Tuning a minibinder against a Methanosarcina C2H2-type domain-containing protein

Our starting design is a 64-residue minibinder that lays its first strand alongside a strand of the target and rests two helices on the neighbouring surface. The target is a C2H2-type domain-containing protein from Methanosarcina, or possibly one domain of it. Every structure and outcome here is computed, and none comes from an assay.

The target sequence is: MFIKAHCPVCGTDVYHNIRLHALEHLHFEGEKEVCRYTVESIEVADTLTEEELVRNVLQGLERIIHDGIEVKVLAGILKENYGITGICCRELIERIQLELDMYCPDRKRLYFVDPEEPGEKESFC

The starting design is: GSLIEIVTVKLSRSGKDRIIRVLRSALSSDSVSSRKLRRILRFIVRALQASKGDDVVEAEEEVQ

The predicted pose of the binder on its target:
């Protein structure tokens, strides 16, 4: 999972890919349910700048974003593939929107605005 | 019902100081919004700081 952190040395934000391997064991001790978490390992696999993370995400979206993308679908990809949710997810969606020159007029779907769309054949019907 | 959560941390020698720095930095920001995950990460930091080398650290925390 990617966790955003502030680098105290350079003052920029970075994303750490933290790999946490844990076992969850559920059992009852009398009437009480006991959940035991055993953390087997934790490591920092990668550390990416926001630019590097965005480039990685855009590479994964290459085949599905040509006609735009629903915000919920993009948020789902960030959650499932990167473990990014909440405020960080919204900030990354805004960054991707700017990077690709897209806009969100209805708060539901990102659309391309540039002339790479097939000219003015886009009808409002 | 009640839920009791117990966190046990098994550690290796390498990467301890790096992991402590990274987790502290992450915990000082709002990027970890889950209260449960924040508690587990904070517990790992405390366990790593209390550890002398590559020892397995076991600690329990009850949550109702």
């Amino acid at each position: 999972m990617f966790i955003k952190a502030h680098c105290p040395v350079c003052g920029t934000d970075v994303y750490h890919n933290i790999r946490l391997h844990a076992l969850e064991h559920l059992h009852f001790e009398g009437e009480k349910e006991v959940c035991r978490y055993t953390v087997e390992s934790i490591e920092v696999a990668d550390t990416l700048t926001e630019e590097e993370l965005v480039r990685n995400v855009l590479q994964g979206l290459e085949r599905i974003i040509h006609d735009g993308i629903e915000v919920k679908v993009l948020a789902g990809i960030l959650k499932e593939n990167y473990g990014i949710t909440g405020i960080c997810c919204r900030e990354l969606i805004e960054r991707i929107q700017l990077e690709l020159d897209m806009y969100c007029p209805d708060r539901k779907r990102l659309y391309f605005v540039d002339p790479e769309e097939p000219g003015e054949k886009e009808s409002f019907c | 019902g009640s839920l009791i959560e117990i966190v046990t941390v098994k550690l290796s020698r390498s990467g301890k100081d790096r992991i402590i720095r990274v987790l502290r930095s992450a915990l000082s920001s709002d990027s970890v919004s889950s209260r449960k995950l924040r508690r587990i990460l904070r517990f790992i930091v405390r366990a790593l700081q209390a550890s002398k080398g590559d020892d397995v650290v076991e600690a329990e925390e009850e949550v109702q």

Let us look at how it sits. Binder residues Ile4, Ile6, Thr8 and Lys10 make backbone hydrogen bonds along the target strand from Glu33 to Val39. On the binder's first helix, Ile19 and Leu23 touch target Ile42, while Val22 meets target His16, Ile18 and Val44. On the second helix, Leu37 reaches target Met1, and Ile44 lies against target Val39 and Ile42. From the binder's second strand, Glu60 forms a salt bridge with target Arg36.

Every mutation is in the binder, and each mutant is built on the running best and compared with it. For now, that is the starting design.

We begin with Leu23Gln/Leu41Val, which is predicted to bind far more loosely than the running best. Leu23 rests on target Ile42, and Leu41, in the second helix, only grazes target Ile3 and Ile42. The mutant has no reliable placement, so we cannot read its new contacts. A polar amide and a shorter side chain may together weaken the hydrophobic surface facing Ile42.

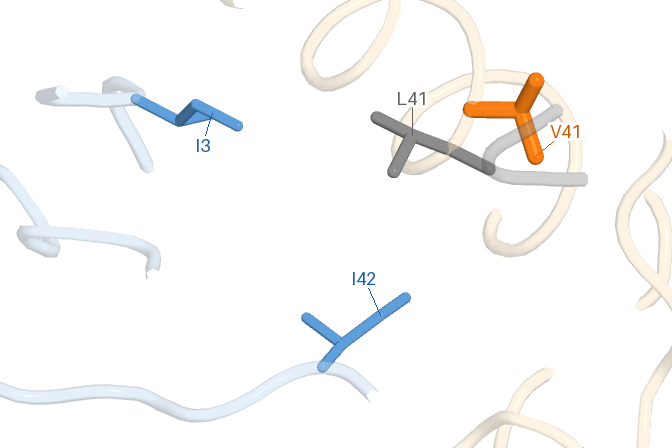
Leu41Val is shown near target Ile3 and Ile42, with the old side chain gray, the new one orange and target residues blue. These views use one predicted model apiece and draw its polar contacts as dashes; a bond that most other predictions lack is treated as absent in the text.

If the binder acquires Leu3Phe/Val22Ile, the complex is expected to be about as stable as before. Leu3 hardly reaches the target strand, whereas the larger Phe3 lies against target Glu33, Val34 and Cys35. Ile22 keeps target His16 but loses Ile18 and Val44, and binder Leu23, Ala26 and Ser29 also give up contacts. Gains on the strand may offset losses around the helix, and we keep the starting design.

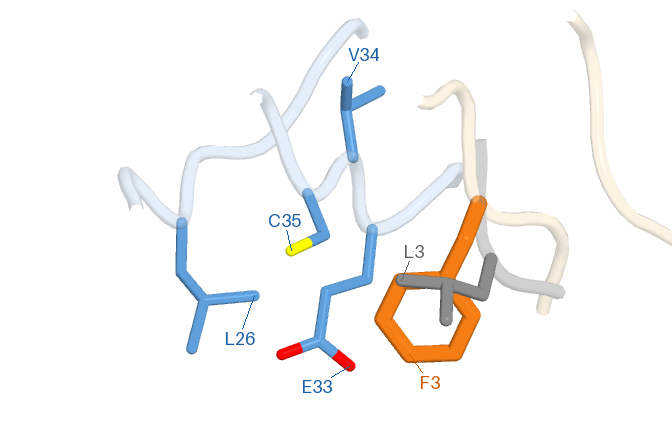
Leu3Phe is shown with target Leu26, Glu33, Val34 and Cys35.

With Thr8His/Ile19Tyr, the modelled interaction is strongly disfavoured. Thr8 pairs with the backbone of target Tyr37 and Val39 and touches Thr38, while Ile19 meets Ile42. Both are branched at the beta carbon, and both become rings. No dependable complex emerges, so crowding is only a possible explanation.

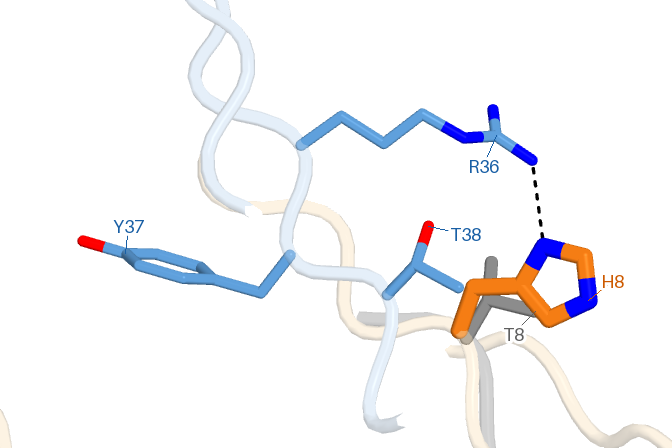
Thr8His is shown with target Arg36, Tyr37 and Thr38.

Against the target, Ile6Ser/Val22Leu performs far worse than the running best in the prediction, and its position is uncertain. Ile6 pairs with target Cys35 and Tyr37 and leans on Arg36. Serine can make the same backbone bonds, but offers less surface and favours strands less. Leucine also changes the shape presented to target His16, Ile18 and Val44.

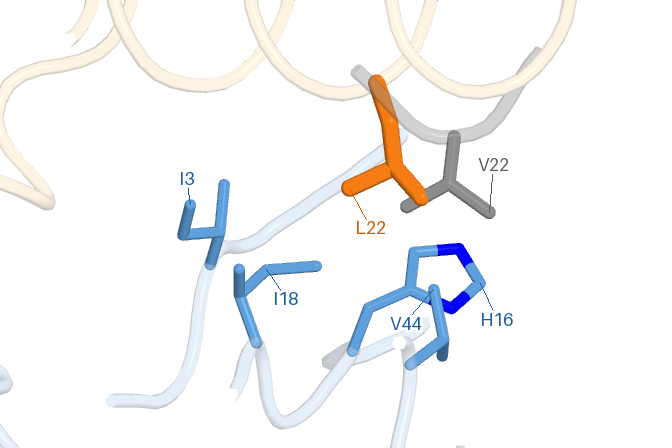
Val22Leu is shown with target Ile3, His16, Ile18 and Val44.

Thr8Leu/Glu60His seems to hurt predicted binding. Leucine removes the hydroxyl and beta branch beside target Thr38, and histidine removes the negative charge facing target Arg36. The model cannot settle on an arrangement, but losing that salt bridge is a plausible cost.

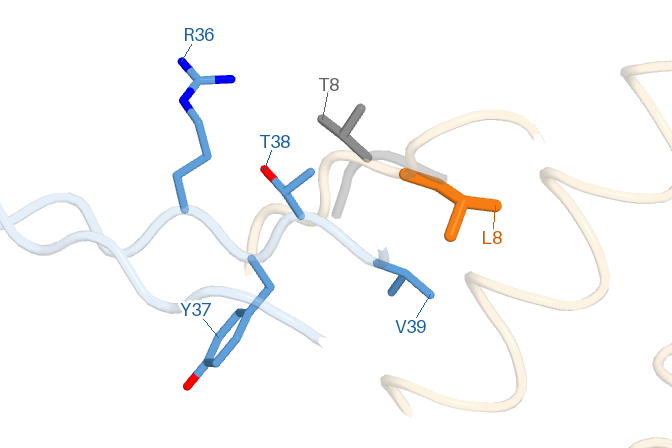
Thr8Leu, laid onto the earlier pose, is shown with target Arg36, Tyr37, Thr38 and Val39.

In our screen, Arg18Phe/Glu60Asp is predicted to weaken binding, again without a trustworthy structure. Arg18, on the first helix, lies against target Val44, and a rigid ring may not follow the same path. Aspartate keeps the charge at position 60 but is one carbon shorter, so it may struggle to reach target Arg36.

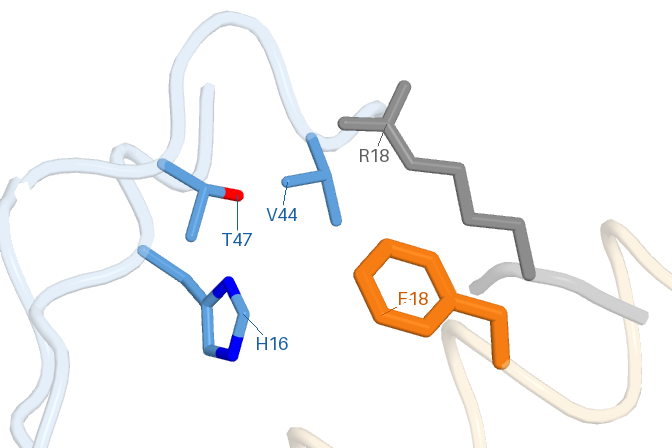
Arg18Phe is shown with target His16, Val44 and Thr47.

Ile4Met/Leu37Ser is likely, by the model, to bind much less tightly. Ile4 holds the early part of the strand pairing and touches target Lys32 and Val34, while Leu37 meets target Met1. The mutant's placement is unresolved. Methionine may brace the strand less well, and serine gives up most of a hydrophobic side chain.

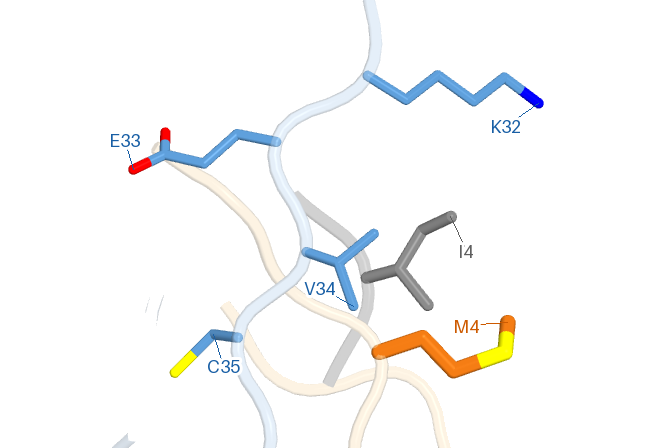
Ile4Met, laid onto the earlier pose, is shown with target Lys32, Glu33, Val34 and Cys35.

Given Leu37Ile/Ala59Pro, we expect a less stable complex, and we get no firm picture of it. Isoleucine stays hydrophobic opposite target Met1, but suits a helix less well than leucine. Ala59 has no persistent target contact, yet proline removes a backbone hydrogen-bond donor and could disturb the strand right beside Glu60.

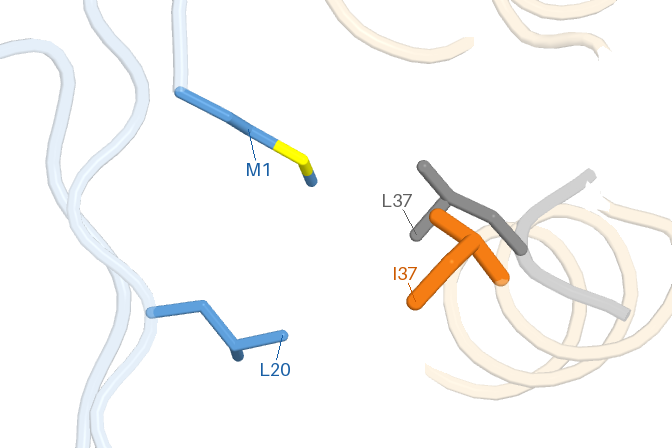
Leu37Ile is shown with target Met1 and Leu20.

Under Thr8Ile/Leu37Lys, the computed interaction is heavily disfavoured, with no convincing docking. Isoleucine preserves the beta branch beside target Thr38, though it loses the hydroxyl. Lysine brings a charge to the hydrophobic contact with target Met1. Either could be responsible, since both positions change together.

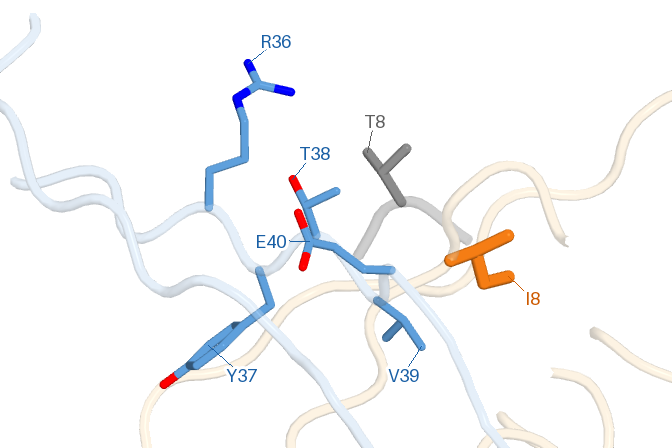
Thr8Ile, laid onto the earlier pose, is shown with the target strand from Arg36 to Glu40.

Val22Ala/Glu58His fares worse than the running best in the calculation, and its contacts cannot be assigned. Glu58, on the second strand, has no lasting hold on the target. The easier inference is that alanine is too small to fill the space valine occupies against target His16, Ile18 and Val44.

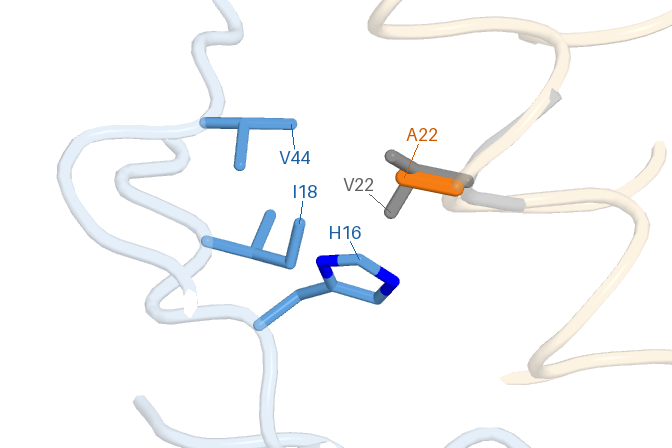
Val22Ala is shown with target His16, Ile18 and Val44.

Ile6Arg/Ile44Leu appears to hurt predicted binding badly. The mutations replace a compact strand residue next to target Arg36 with a positive one, and reshape the helix contact with target Val39 and Ile42. Charge repulsion is conceivable, though we have no reliable model to check. The loss of isoleucine's shape at position 6 would also fit the serine mutant.

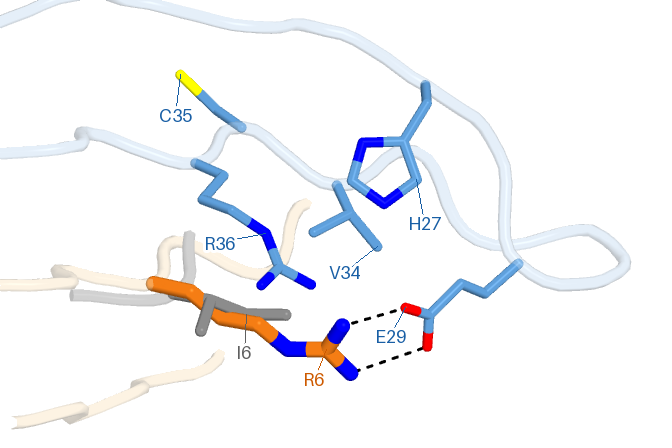
Ile6Arg is shown with target His27, Glu29, Val34, Cys35 and Arg36.

The screen predicts that Glu5Asp/Ile19Glu greatly weakens binding, and leaves the binder's position in doubt. Glu5 lies against target Tyr37, and aspartate offers that ring less carbon surface. Glutamate at position 19 puts a charge against hydrophobic target Ile42, where shedding water would probably be costly.

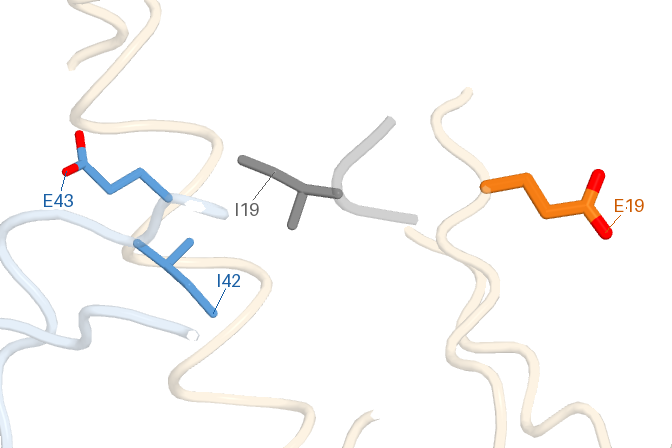
Ile19Glu, laid onto the earlier pose, is shown with target Ile42 and Glu43.

Ile6Met/Glu58Trp is a looser binder than the running best, as modelled, with no well-defined complex. Position 58 has no stable target contact to lose, and methionine remains hydrophobic beside target Arg36. Like serine and arginine, however, it lacks a beta branch, which suggests that position 6 needs strand-friendly shape as well as bulk.

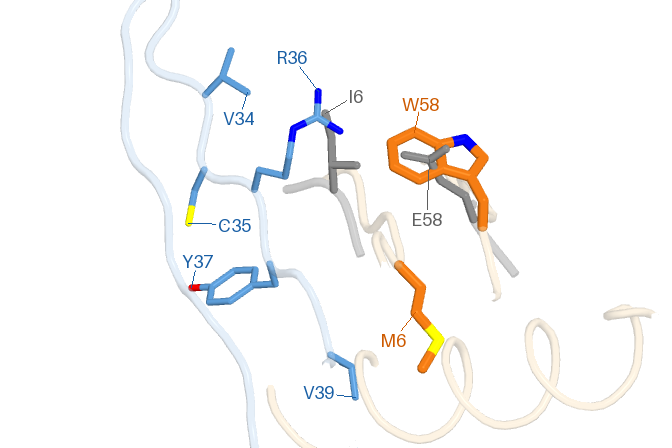
Ile6Met/Glu58Trp, laid onto the earlier pose, is shown with target Val34, Cys35, Arg36, Tyr37 and Val39.

Should the binder take on Val9Tyr/Val22Lys, the predicted complex becomes far less stable. Both valines make compact contacts, Val9 with target Val39 and Val22 with the patch around target Ile18. A bulky ring and a long charged chain may fit these places poorly, though the structure is too uncertain to say.

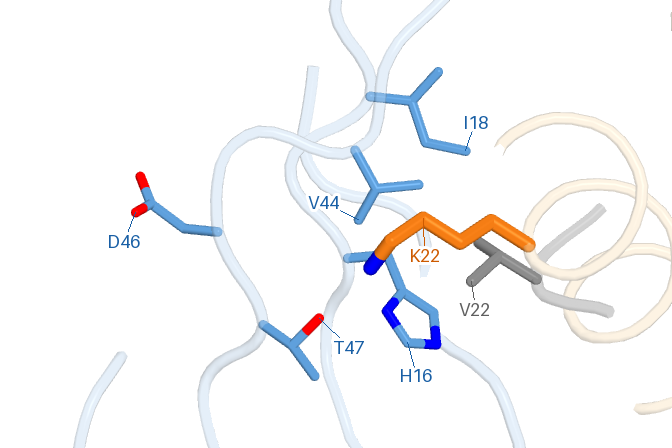
Val22Lys, laid onto the earlier pose, is shown with target His16, Ile18, Val44, Asp46 and Thr47.

With Glu5Leu/Val22Ile, the modelled interaction is favoured, and this mutant becomes the running best. Leu5 touches target Tyr37 as glutamate did, but offers the ring a wholly nonpolar side chain. Ile22 again keeps His16 while losing Ile18 and Val44, and the same contacts from binder Leu23, Ala26 and Ser29 disappear.

Now look at the strand. Binder Ser2 gains a backbone bond with target Cys35, Ile4 gains one with Tyr37, and Ile6 reaches Thr38. The pairing appears to have slid by two residues. Since Val22Ile made no net difference alongside Leu3Phe, Leu5 is a reasonable suspect for the gain, but neither mutation is tested alone.

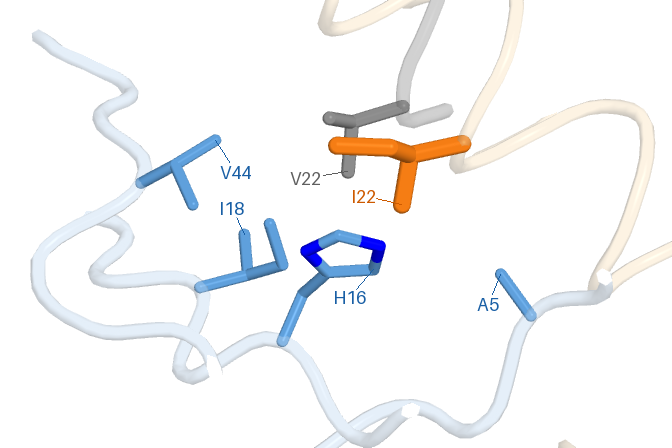
Val22Ile is shown with target Ala5, His16, Ile18 and Val44.

Leu3Phe/Glu58Arg performs far better than the running best in the prediction, and takes its place, carrying Leu5 and Ile22 along. Leu3 touches target Cys35, while Phe3 reaches both Cys35 and Tyr37, and binder Ile44 gains target Leu20. The shifted strand may explain why phenylalanine now finds an aromatic partner that it missed earlier. Arg58, like the glutamate it replaces, makes no consistent target contact. The contacts do not explain any part it plays, and we cannot divide the credit.

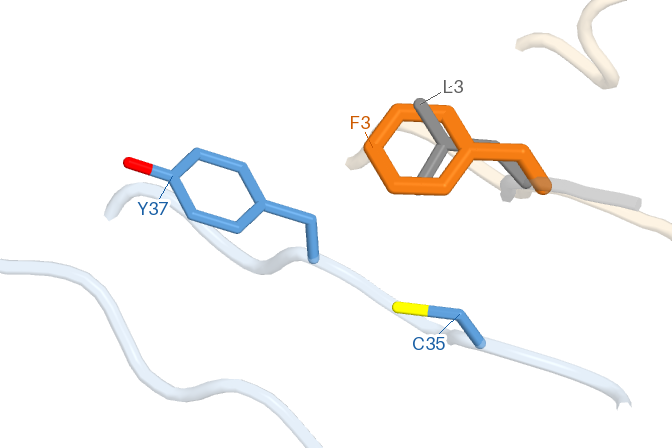
Leu3Phe is shown with target Cys35 and Tyr37.

Ile19Lys/Ser25Ala seems to do great harm to predicted binding. Lys19 still lies against target Ile42 and even adds a hydrogen bond to its backbone. Ala25, on the first helix, loses serine's hydrogen bond to the backbone of target His6 and scarcely reaches Ala5. The whole binder shifts: Ser2 loses its pairing with target Glu33 and Cys35, Phe3 leaves Tyr37, and Ile4 returns to Glu33. The new hydrogen bond apparently cannot make up for the arrangement that is lost.

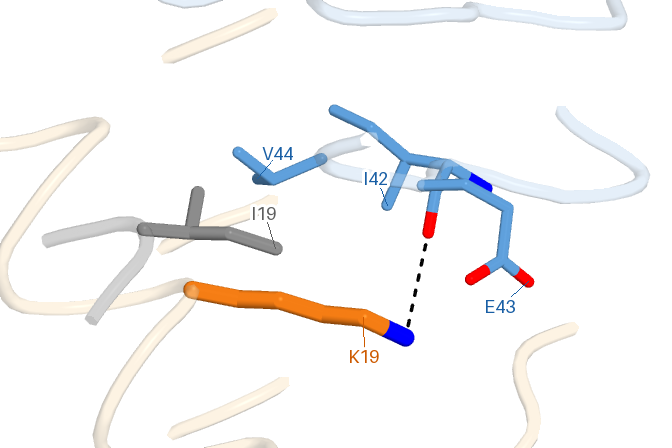
Ile19Lys is shown with target Ile42, Glu43 and Val44.

Our calculation has Ile40Trp/Glu60Tyr weakening binding. On the second helix, Ile40 touches target Tyr37, and tryptophan extends that contact to Val39. Tyr60, meanwhile, loses the salt bridge to target Arg36 and finds no regular partner. That loss may outweigh the added surface, in line with the histidine and aspartate mutants at position 60.

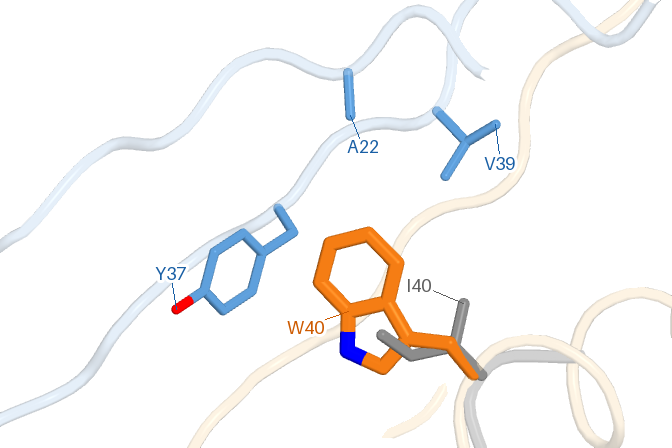
Ile40Trp is shown with target Ala22, Tyr37 and Val39.

Ile19Val/Ala26Asp is expected to bind far more weakly than the running best, and cannot be placed with confidence. Valine trims a carbon from the contact with target Ile42. Ala26 only brushes target Ile3, Lys4 and Ala5, and a larger, charged side chain may be awkward there. Ring, charged and smaller replacements for Ile19 have all appeared in much weaker mutants, which hints at a close fit.

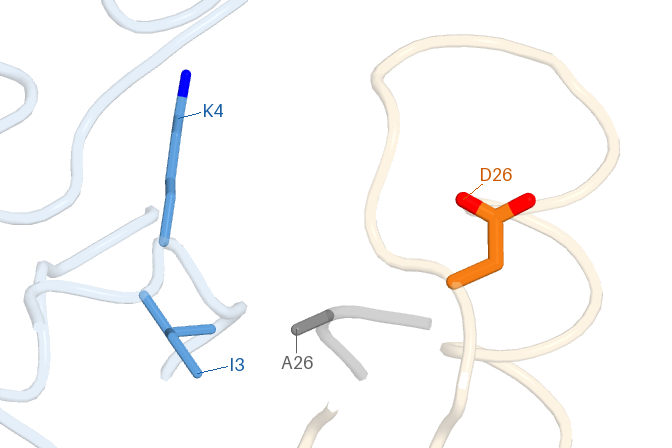
Ala26Asp, laid onto the earlier pose, is shown with target Ile3 and Lys4.

The best design overall is therefore Leu3Phe/Glu5Leu/Val22Ile/Glu58Arg. It is predicted to bind far better than the start, and its interface is modelled with confidence.

Its sequence is: GSFILIVTVKLSRSGKDRIIRILRSALSSDSVSSRKLRRILRFIVRALQASKGDDVVRAEEEVQ

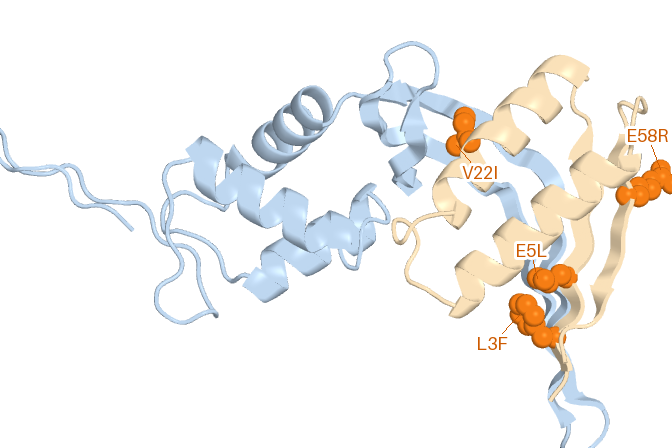
The whole final complex is shown with the target pale blue, the binder pale orange and the side chains that differ from the start as orange spheres.

So what does this target want? The predictions favour a binder strand paired with target Glu33 through Val39, here by way of Ser2, Ile4, Ile6 and Thr8. They favour keeping beta-branched residues at positions 4, 6, 8 and 9, with threonine in particular at 8. Around target Tyr37 they favour a nonpolar cluster of binder Phe3, Leu5 and Ile40.

On the helices, they favour isoleucines at 19 and 44 against target Ile42, isoleucine or valine at 22 against His16 and Val44, and leucine at 37 against Met1. They also favour retaining binder Ser25 for its hydrogen bond to the His6 backbone, and a full-length glutamate at 60 for target Arg36. Arg58 belongs to the best design, but its role is unexplained.

The predictions argue against putting charges or small polar residues on these hydrophobic contacts, placing rings at positions 8, 9 or 19, and giving up the salt bridge. Because every mutant carries two mutations, these preferences are inferences from pairs, best supported where several different replacements point the same way.